A nanobody and its variants against a Rhizobium RelE/StbE family toxin

The starting design was a nanobody of 121 residues, modelled lying across a largely helical surface of its target, an addiction module toxin of the RelE/StbE family from Rhizobium. Every verdict on binding here came from a computed assessment of the interface, and the structures too were predicted, not measured.

Target sequence: MPSVRLTQHALRDLERMRAFLRSKNAAAAKKASTKIVQTIQMLSSQPDMGRPIEDSQRGLRELIVRFGHDGYVVLYQYIGEEVLIAAIRHGREDGYK

Starting nanobody sequence: EVQLVESGGRLVRTGGSLRLSCAASGDTFRILFMGWFRQAPGKEREVVAEIASDSGITWHADFVKGRFTISRDNAKNTVYLQMNSLKPEDTAVYYCAALALFIIPRGPEHWGQGTQVTVSS

Predicted structure:
């Protein structure tokens, strides 16, 4: 089973996102952070669940975390026996039309 | 695994001070955030303060600003909540909590058993 690690950049993304949400709603900040980390943990058993990015030569994938209306996007790399979380960003969840 | 053990809760008088401790053990390097929550009888659990494991940046709820301070020791295995100018409204069970990245089977939230703080008139 692959190891799952966060880069320092991804750790700072999570910290910034949590600080932003706390300024608006502390309960939402906790719930969103928990959901993001919970979804990241699933990559230890389902490392392919994120979809490949166009330049898949690097093993890059993105994973959508559904939370509220906007959600979050986790950028990660899956190569060999390692999952490395590269970035986390606030997303906008628009349905396909 | 991570285990969280709180200590320091007791009865104090209005205006008094108290320091809570939370010792973390196990795979503590996987902890991303640690913090304190409280729950008064008949109320929902609410966040009091937290500290980020990597940056050490702290956050405090508005209702405790200027009175409570979260801190950690150099080992980053223990966090503290210094509580000053205590009011009867601060009476609650105080919980230590951590958000941690583990492989499985546990969810990412970890909670201590709680320590009672009672502030008397």
């Amino acid at each position: 089973m692959p190891s799952v690690r966060l880069t320092q950049h991804a750790l700072r993304d999570l910290e910034r996102m949590r600080a932003f949400l706390r300024s608006k709603n502390a309960a939402a900040a906790k719930k969103a952070s928990t959901k993001i980390v919970q979804t990241i943990q699933m990559l230890s058993s389902q490392p392919d669940m994120g979809r490949p990015i166009e330049d898949s030569q690097r093993g890059l994938r993105e994973l959508i975390v559904r939370f509220g209306h906007d959600g979050y996007v986790v950028l990660y790399q899956y190569i060999g026996e390692e999952v490395l979380i590269a970035a986390i960003r606030h997303g906008r969840e628009d349905g396909y039309k | 695994e991570v285990q969280l053990v709180e200590s320091g809760g007791r009865l104090v008088r209005t205006g008094g001070s108290l320091r809570l401790s939370c010792a973390a053990s196990g795979d503590t390097f996987r902890i991303l955030f640690m913090g304190w929550f409280r729950q008064a009888p008949g109320k929902e659990r609410e966040v009091v303060a937290e500290i980020a494991s990597d940056s050490g940046i702290t956050w405090h709820a508005d209702f405790v600003k200027g009175r409570f301070t979260i801190s950690r020791d150099n080992a980053k295995n223990t966090v503290y909540l210094q509580m000053n100018s205590l009011k009867p409204e601060d009476t609650a069970v105080y919980y230590c909590a951590a958000l941690a990245l583990f492989i499985i089977p546990r969810g990412p939230e970890h909670w201590g058993q709680g320590t009672q703080v009672t502030v008397s008139s």

Residues were numbered consecutively along each chain, with no antibody scheme. On one side of the site, the binder's Phe33 rested on the target's Leu14, Glu15 and Arg18, while CDR2 met a charged patch that included Glu15, Arg18 and Arg22. On the other side, CDR3 ran along the target from Lys30 to Ser44, and the binder's Leu32, Leu99, Leu101 and Pro108 gathered around target Val37. The framework joined in, with Phe37 and Trp111 against target Lys30. This was the first working design, the one that each new design was built from and compared with until a better one replaced it.

1. E50W+F102N gave a predicted loss of binding. Glu50, in the binder's CDR2, had formed salt bridges with target Arg18 and Arg22, and Phe102, in CDR3, had made a backbone hydrogen bond to target Gln41. The new design could not be placed reliably on the toxin. Tryptophan offered the arginines no negative charge, a plausible cause, but its effect could not be separated from that of F102N.

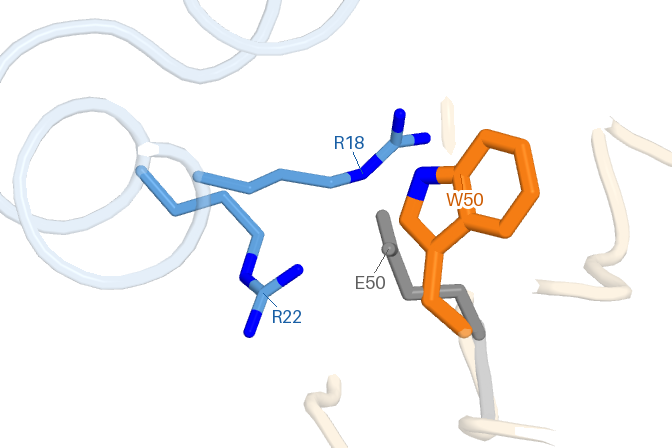
E50W is laid onto the earlier design's pose beside target Arg18 and Arg22, with the old side chain gray, the new one orange and the target's residues blue. Throughout, dashed lines are the polar contacts of just the one model drawn; the description keeps to bonds found in a majority of the models.

2. R30N, in CDR1, was predicted to diminish binding. The binder's Arg30 had only grazed Val4 on a strand of the target, yet with asparagine there the model found no convincing arrangement for the complex. So faint a contact did not explain the result.

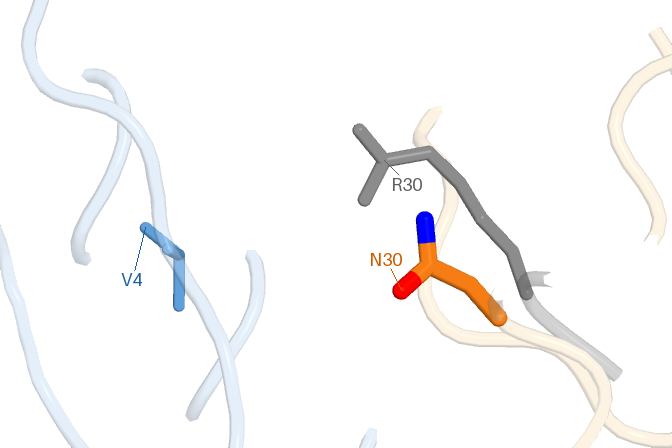
R30N is shown with target Val4.

3. For P105E, in CDR3, the outcome was a predicted loss. The binder's Pro105 had made no consistent contact with the toxin, and the variant's placement was uncertain. Because a proline ring restricts the backbone, it may have helped hold the loop in a shape that let its neighbours reach the target.

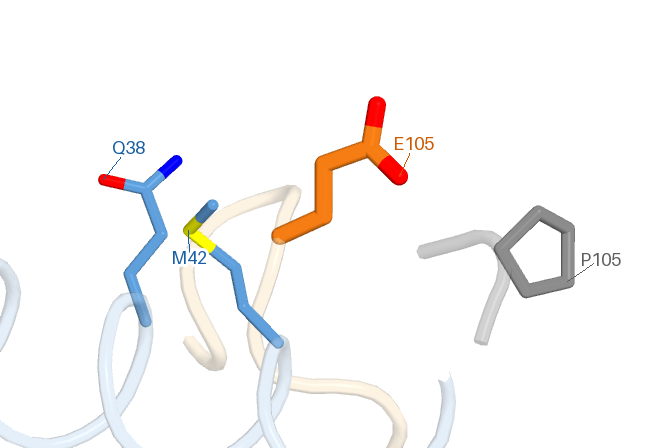
P105E is overlaid on the earlier design's pose, with target Gln38 and Met42.

4. F102Q brought a predicted loss. The binder's Phe102 had engaged target Gln41 through a backbone hydrogen bond, which glutamine could in principle have kept, but no dependable complex emerged. The hydrophobic ring perhaps supported the conformation of CDR3, a role the contacts alone did not reveal.

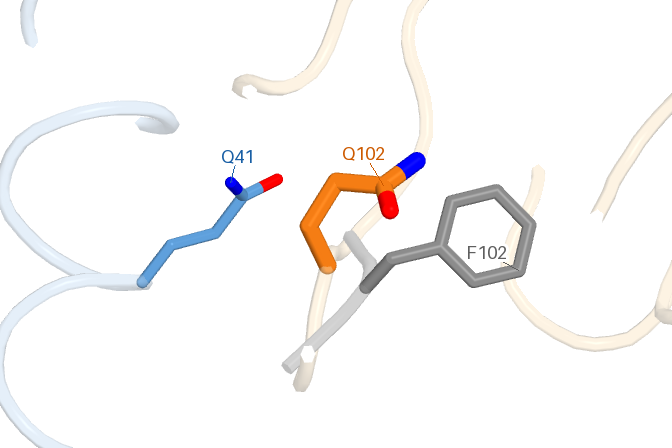
F102Q is superimposed on the earlier design's pose, next to target Gln41.

5. F33I, in CDR1, was predicted to diminish binding. The binder's Phe33 had covered target Leu14, Glu15 and Arg18, whereas the isoleucine design had no well-defined position. A broad aromatic ring could lie over both a leucine and the carbon stems of charged side chains, and a smaller, branched residue probably could not span that helical patch. The starting sequence remained the working design.

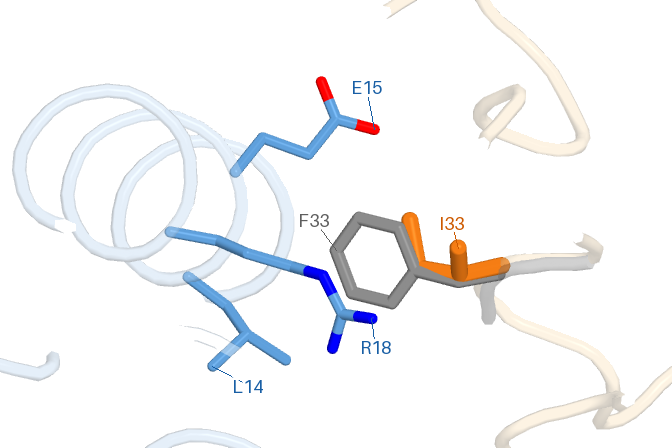
F33I is set onto the earlier design's pose, with target Leu14, Glu15 and Arg18.

6. S53V+G107N produced a large predicted gain. Binder position 53, in CDR2, made no lasting target contact as either serine or valine. In CDR3, Gly107 had made none either, and Asn107 merely brushed target Gln38. Elsewhere, the binder's Ile104 settled against target Met1, while Glu50 stopped packing against target Arg18 and Leu101 came off target Val37. These modest changes did not account for so large an effect. Valine and asparagine, each more restrictive than the residue it replaced, may have steadied the loops, but neither could be credited alone. Both were carried into the new working design.

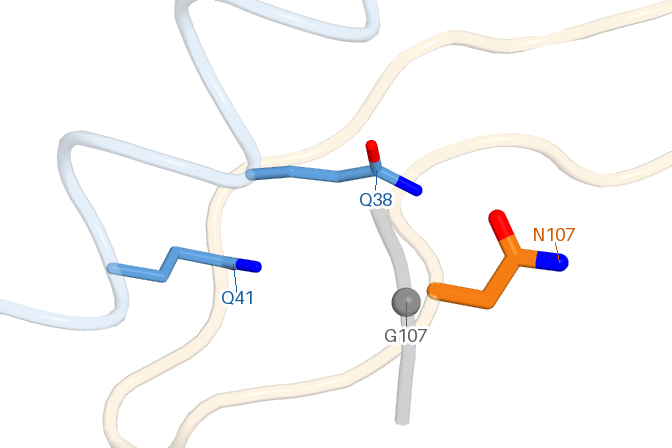
G107N is shown with target Gln38 and Gln41.

7. D54S, in CDR2, was predicted to boost binding. At the start, the binder's Asp54 had formed a salt bridge with target Arg12 while sitting close to the like charge of Glu15. In the working design it only skimmed those residues, along with Gln8 and Leu11. Ser54 made a hydrogen bond to target Gln8, and across the site the binder's Glu109 gained packing against target Lys30. A small neutral hydroxyl probably suited this spot because it could bond without repelling Glu15. The substitution was kept.

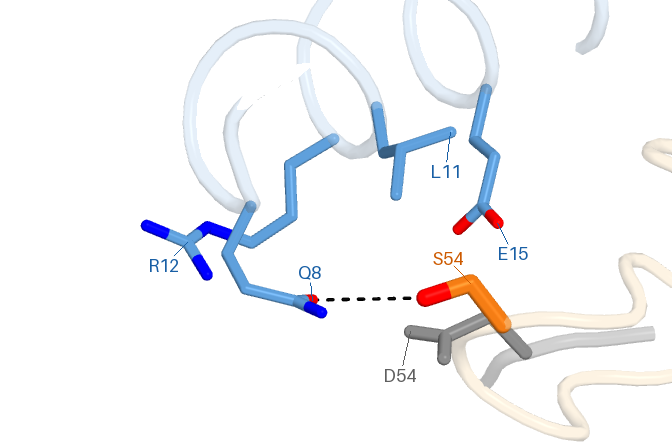
D54S appears among target Gln8, Leu11, Arg12 and Glu15.

8. With I104R, in CDR3, came a predicted gain. The binder's Ile104 had by then been in only light contact with target Met1 and Ser44, and Arg104 touched these and Gln41 just as lightly. A long polar side chain may have suited this edge of the site better than a hydrophobic one, although it made no salt bridge or hydrogen bond that would explain the gain. This became the working design.

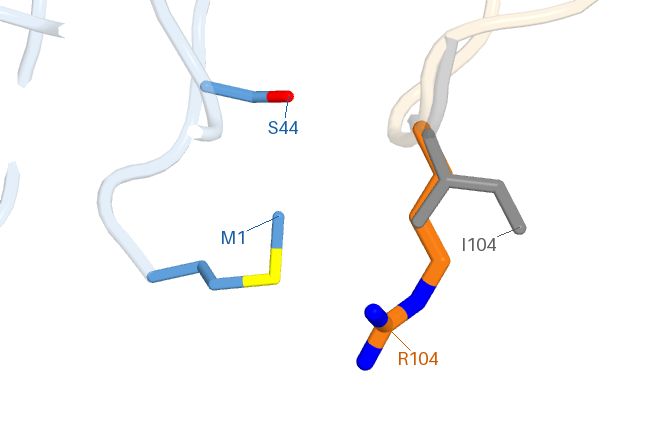
I104R is shown with target Met1 and Ser44.

9. A52G+L99S led to a large predicted loss. Ala52, in the binder's CDR2, had sat against target Glu15, and Leu99, in CDR3, had lain across target Ser33, Thr34 and Val37. With both shortened, the model could no longer dock the nanobody with confidence. Each substitution removed nonpolar surface that had fitted against a helix, a likely reason, though the share of each was unknown.

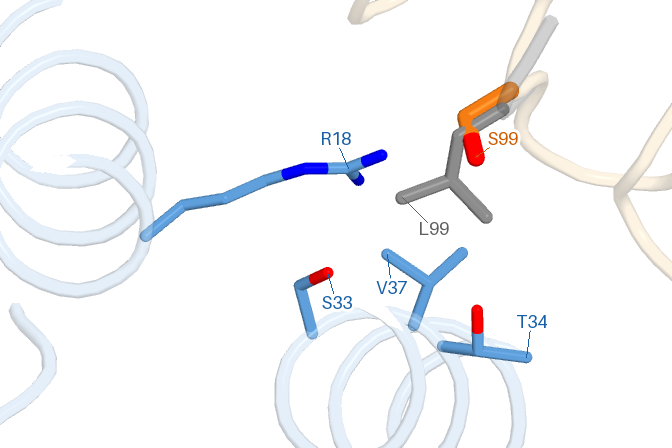
L99S is shown with target Arg18, Ser33, Thr34 and Val37.

10. A52F was predicted to diminish binding sharply. The methyl group of the binder's Ala52 had fitted against target Glu15, and with phenylalanine in its place no trustworthy binding mode remained. The simplest inference was that the space between CDR2 and the helix could take a methyl group but not a ring.

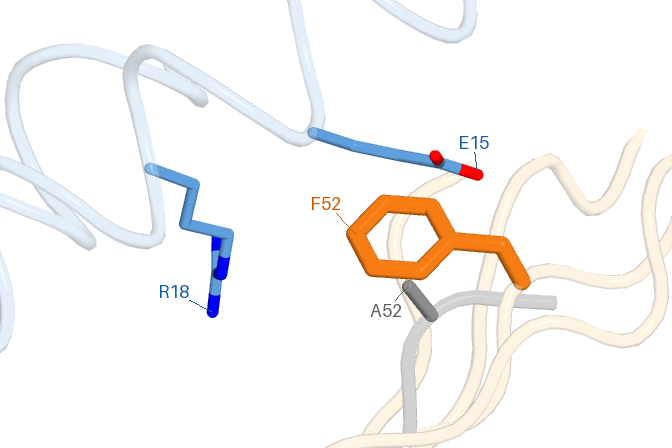
A52F is drawn beside target Glu15 and Arg18.

11. S55G, in CDR2, resulted in a large predicted loss. The binder's Ser55 had held target Glu15 through both side-chain and backbone hydrogen bonds, and glycine kept only the backbone one. The nanobody shifted: its Leu32 left target Val37, Leu99 left target Thr34, and Phe102 lost its backbone bond to target Gln41. The hydroxyl, a good donor to a carboxylate, seemed to help align the whole interface, although glycine's flexibility may also have contributed.

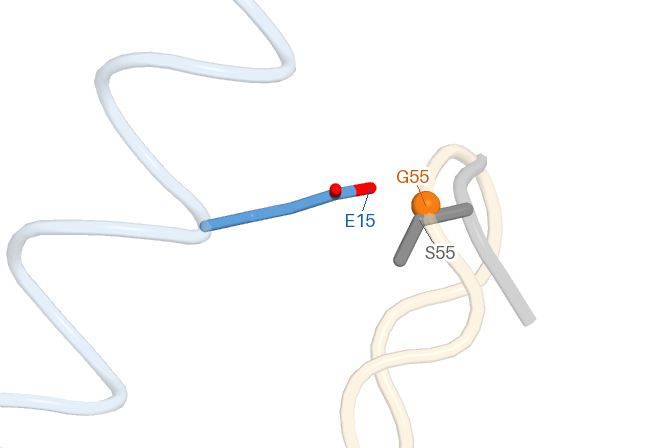
S55G is shown with target Glu15.

12. F33P+S55G was predicted to diminish binding greatly. The binder gave up both the ring that had covered target Leu14, Glu15 and Arg18 and the hydroxyl that had bonded to Glu15, and its position on the toxin became unclear. Proline may also have strained the CDR1 backbone. Since S55G alone had already caused a large predicted loss, however, the cost of F33P could not be judged.

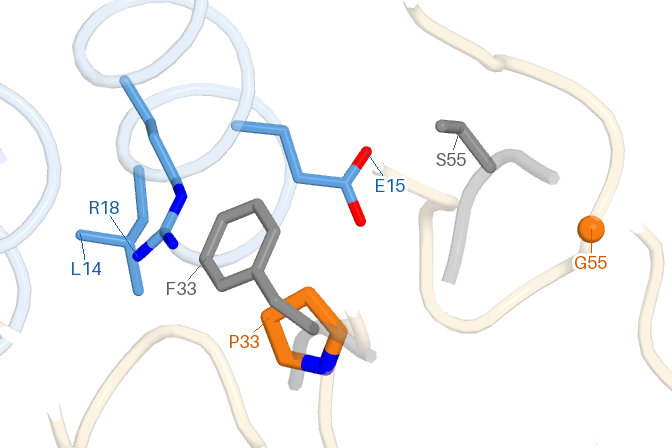
F33P+S55G is overlaid on the earlier design's pose, with target Leu14, Glu15 and Arg18.

13. R106P, in CDR3, gave a predicted loss. Proline preserved the backbone hydrogen bond that the binder's Arg106 had made to target Gln41, and the differences lay farther away. The binder's Leu32 came off target Val37, and Ser54 lost the packing against target Leu11 and the backbone bond to Glu15 that it had in the working design. A stiffer CDR3 may have kept its own grip while seating the other loops less well.

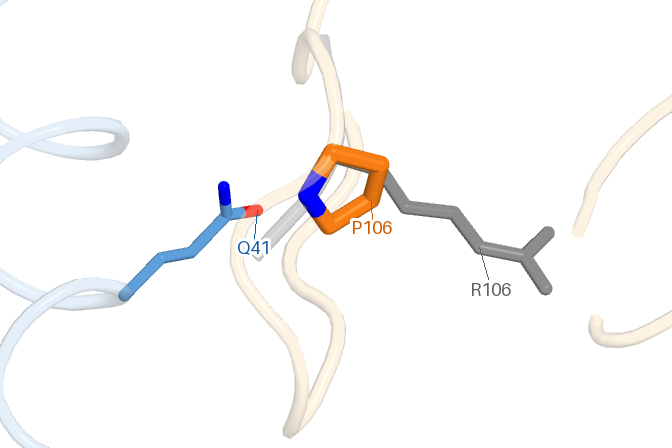
R106P is drawn next to target Gln41.

14. F102L+P105E was predicted to diminish binding. The binder's Leu102 retained the backbone hydrogen bond from that position to target Gln41. Pro105, which in this working design rested against Gln41, gave way to a glutamate that made a backbone bond to it instead. Neither substitution was isolated here, but the result agreed with designs 3 and 4 in suggesting that these ring-bearing residues supplied a shape that backbone bonding could not replace.

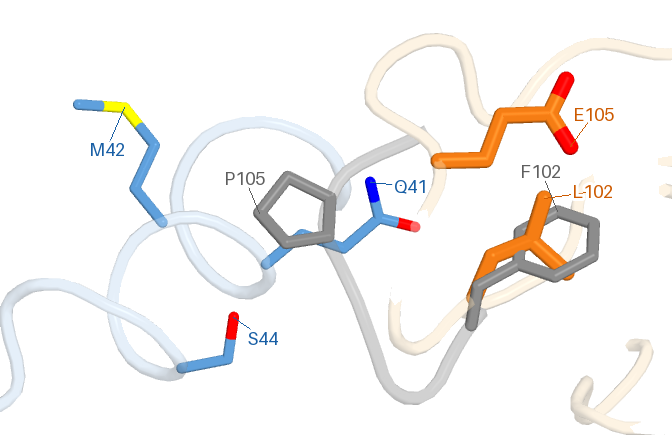
F102L+P105E is shown with target Gln41, Met42 and Ser44.

15. For R106D, the predicted loss was large. The backbone hydrogen bond from binder position 106 moved from target Gln41 to Gln38, about one helical turn away, and the binder's Leu32 lost its hold on target Val37. Reversing the charge may have altered how CDR3 lay along the helix. That would fit the milder loss with neutral proline, although Arg106 had shown no salt bridge to the target.

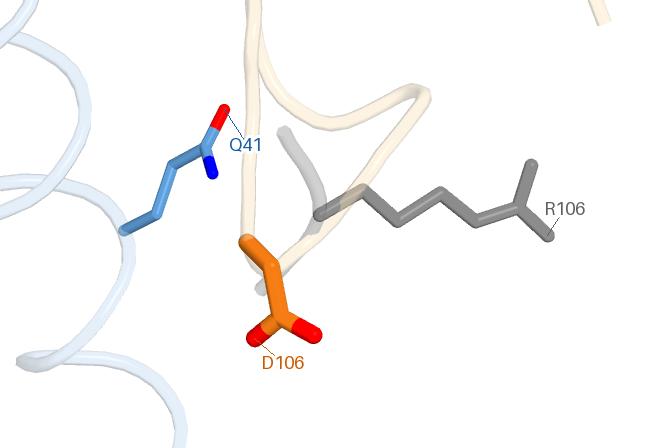
R106D is shown beside target Gln41.

16. R30G+L99I was predicted to diminish binding severely. The binder's Arg30 had been in glancing contact with target Leu6 and Leu11, and Leu99 had covered target Ser33, Thr34 and Val37. The variant had no reliable placement. Isoleucine, branching closer to the backbone, may have fitted the helix poorly, or glycine may have loosened CDR1. The pair left the cause open, and the working design was unchanged.

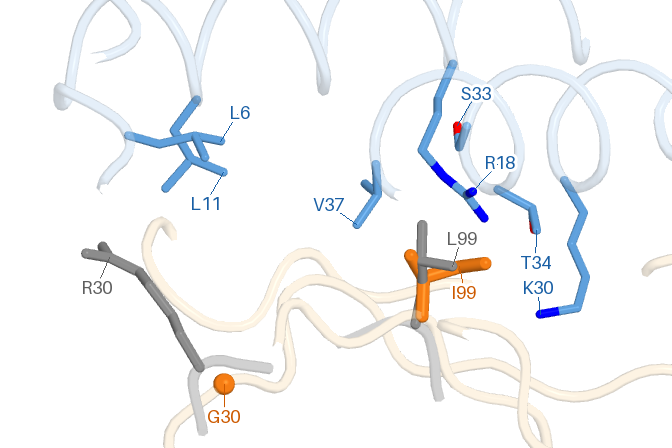
R30G+L99I is shown with target Leu6, Leu11, Arg18, Lys30, Ser33, Thr34 and Val37.

The best design overall was design 8, carrying S53V+D54S+I104R+G107N. Its predicted binding was far better than that of the start, and its interface was modelled with confidence.

Final nanobody sequence: EVQLVESGGRLVRTGGSLRLSCAASGDTFRILFMGWFRQAPGKEREVVAEIAVSSGITWHADFVKGRFTISRDNAKNTVYLQMNSLKPEDTAVYYCAALALFIRPRNPEHWGQGTQVTVSS

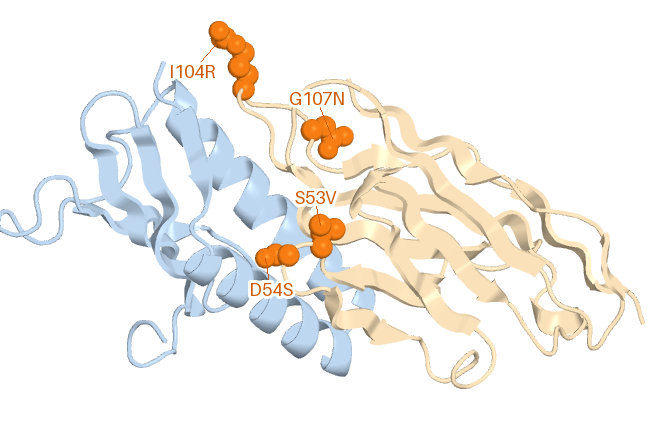
The whole final complex is shown with the target pale blue, the binder pale orange and the side chains that differ from the start as orange spheres.

Around the target's Glu15, the predictions favored an aromatic ring at binder position 33 and small, uncharged residues in CDR2: alanine at 52, serine at 54 to reach target Gln8, and serine at 55 to bond with Glu15 itself. Next to them, the best design kept an acidic Glu50 facing target Arg18 and Arg22, with the binder's Trp59 against Arg22.

Along the target's helical stretch from Lys30 to Gln41, the favored design offered nonpolar cover for Val37 from Leu32, Leu99 and Pro108, and backbone bonds to Gln41 from Phe102 and Arg106, with Pro105 alongside. The binder's Phe37, Glu109 and Trp111 surrounded target Lys30, though they were never varied. At the margins, the predictions preferred arginine at binder positions 30 and 104, and Val53 together with Asn107.

They disfavored bulk at binder position 52, an acid at 54, 105 or 106, proline at 106, removal of the hydroxyl at 55, and replacement of the phenylalanines at 33 and 102. Substitutions at Glu50 and Leu99 also accompanied predicted losses, but were tried only in pairs, so the case for keeping an acid and a leucine there rested mainly on their modelled contacts.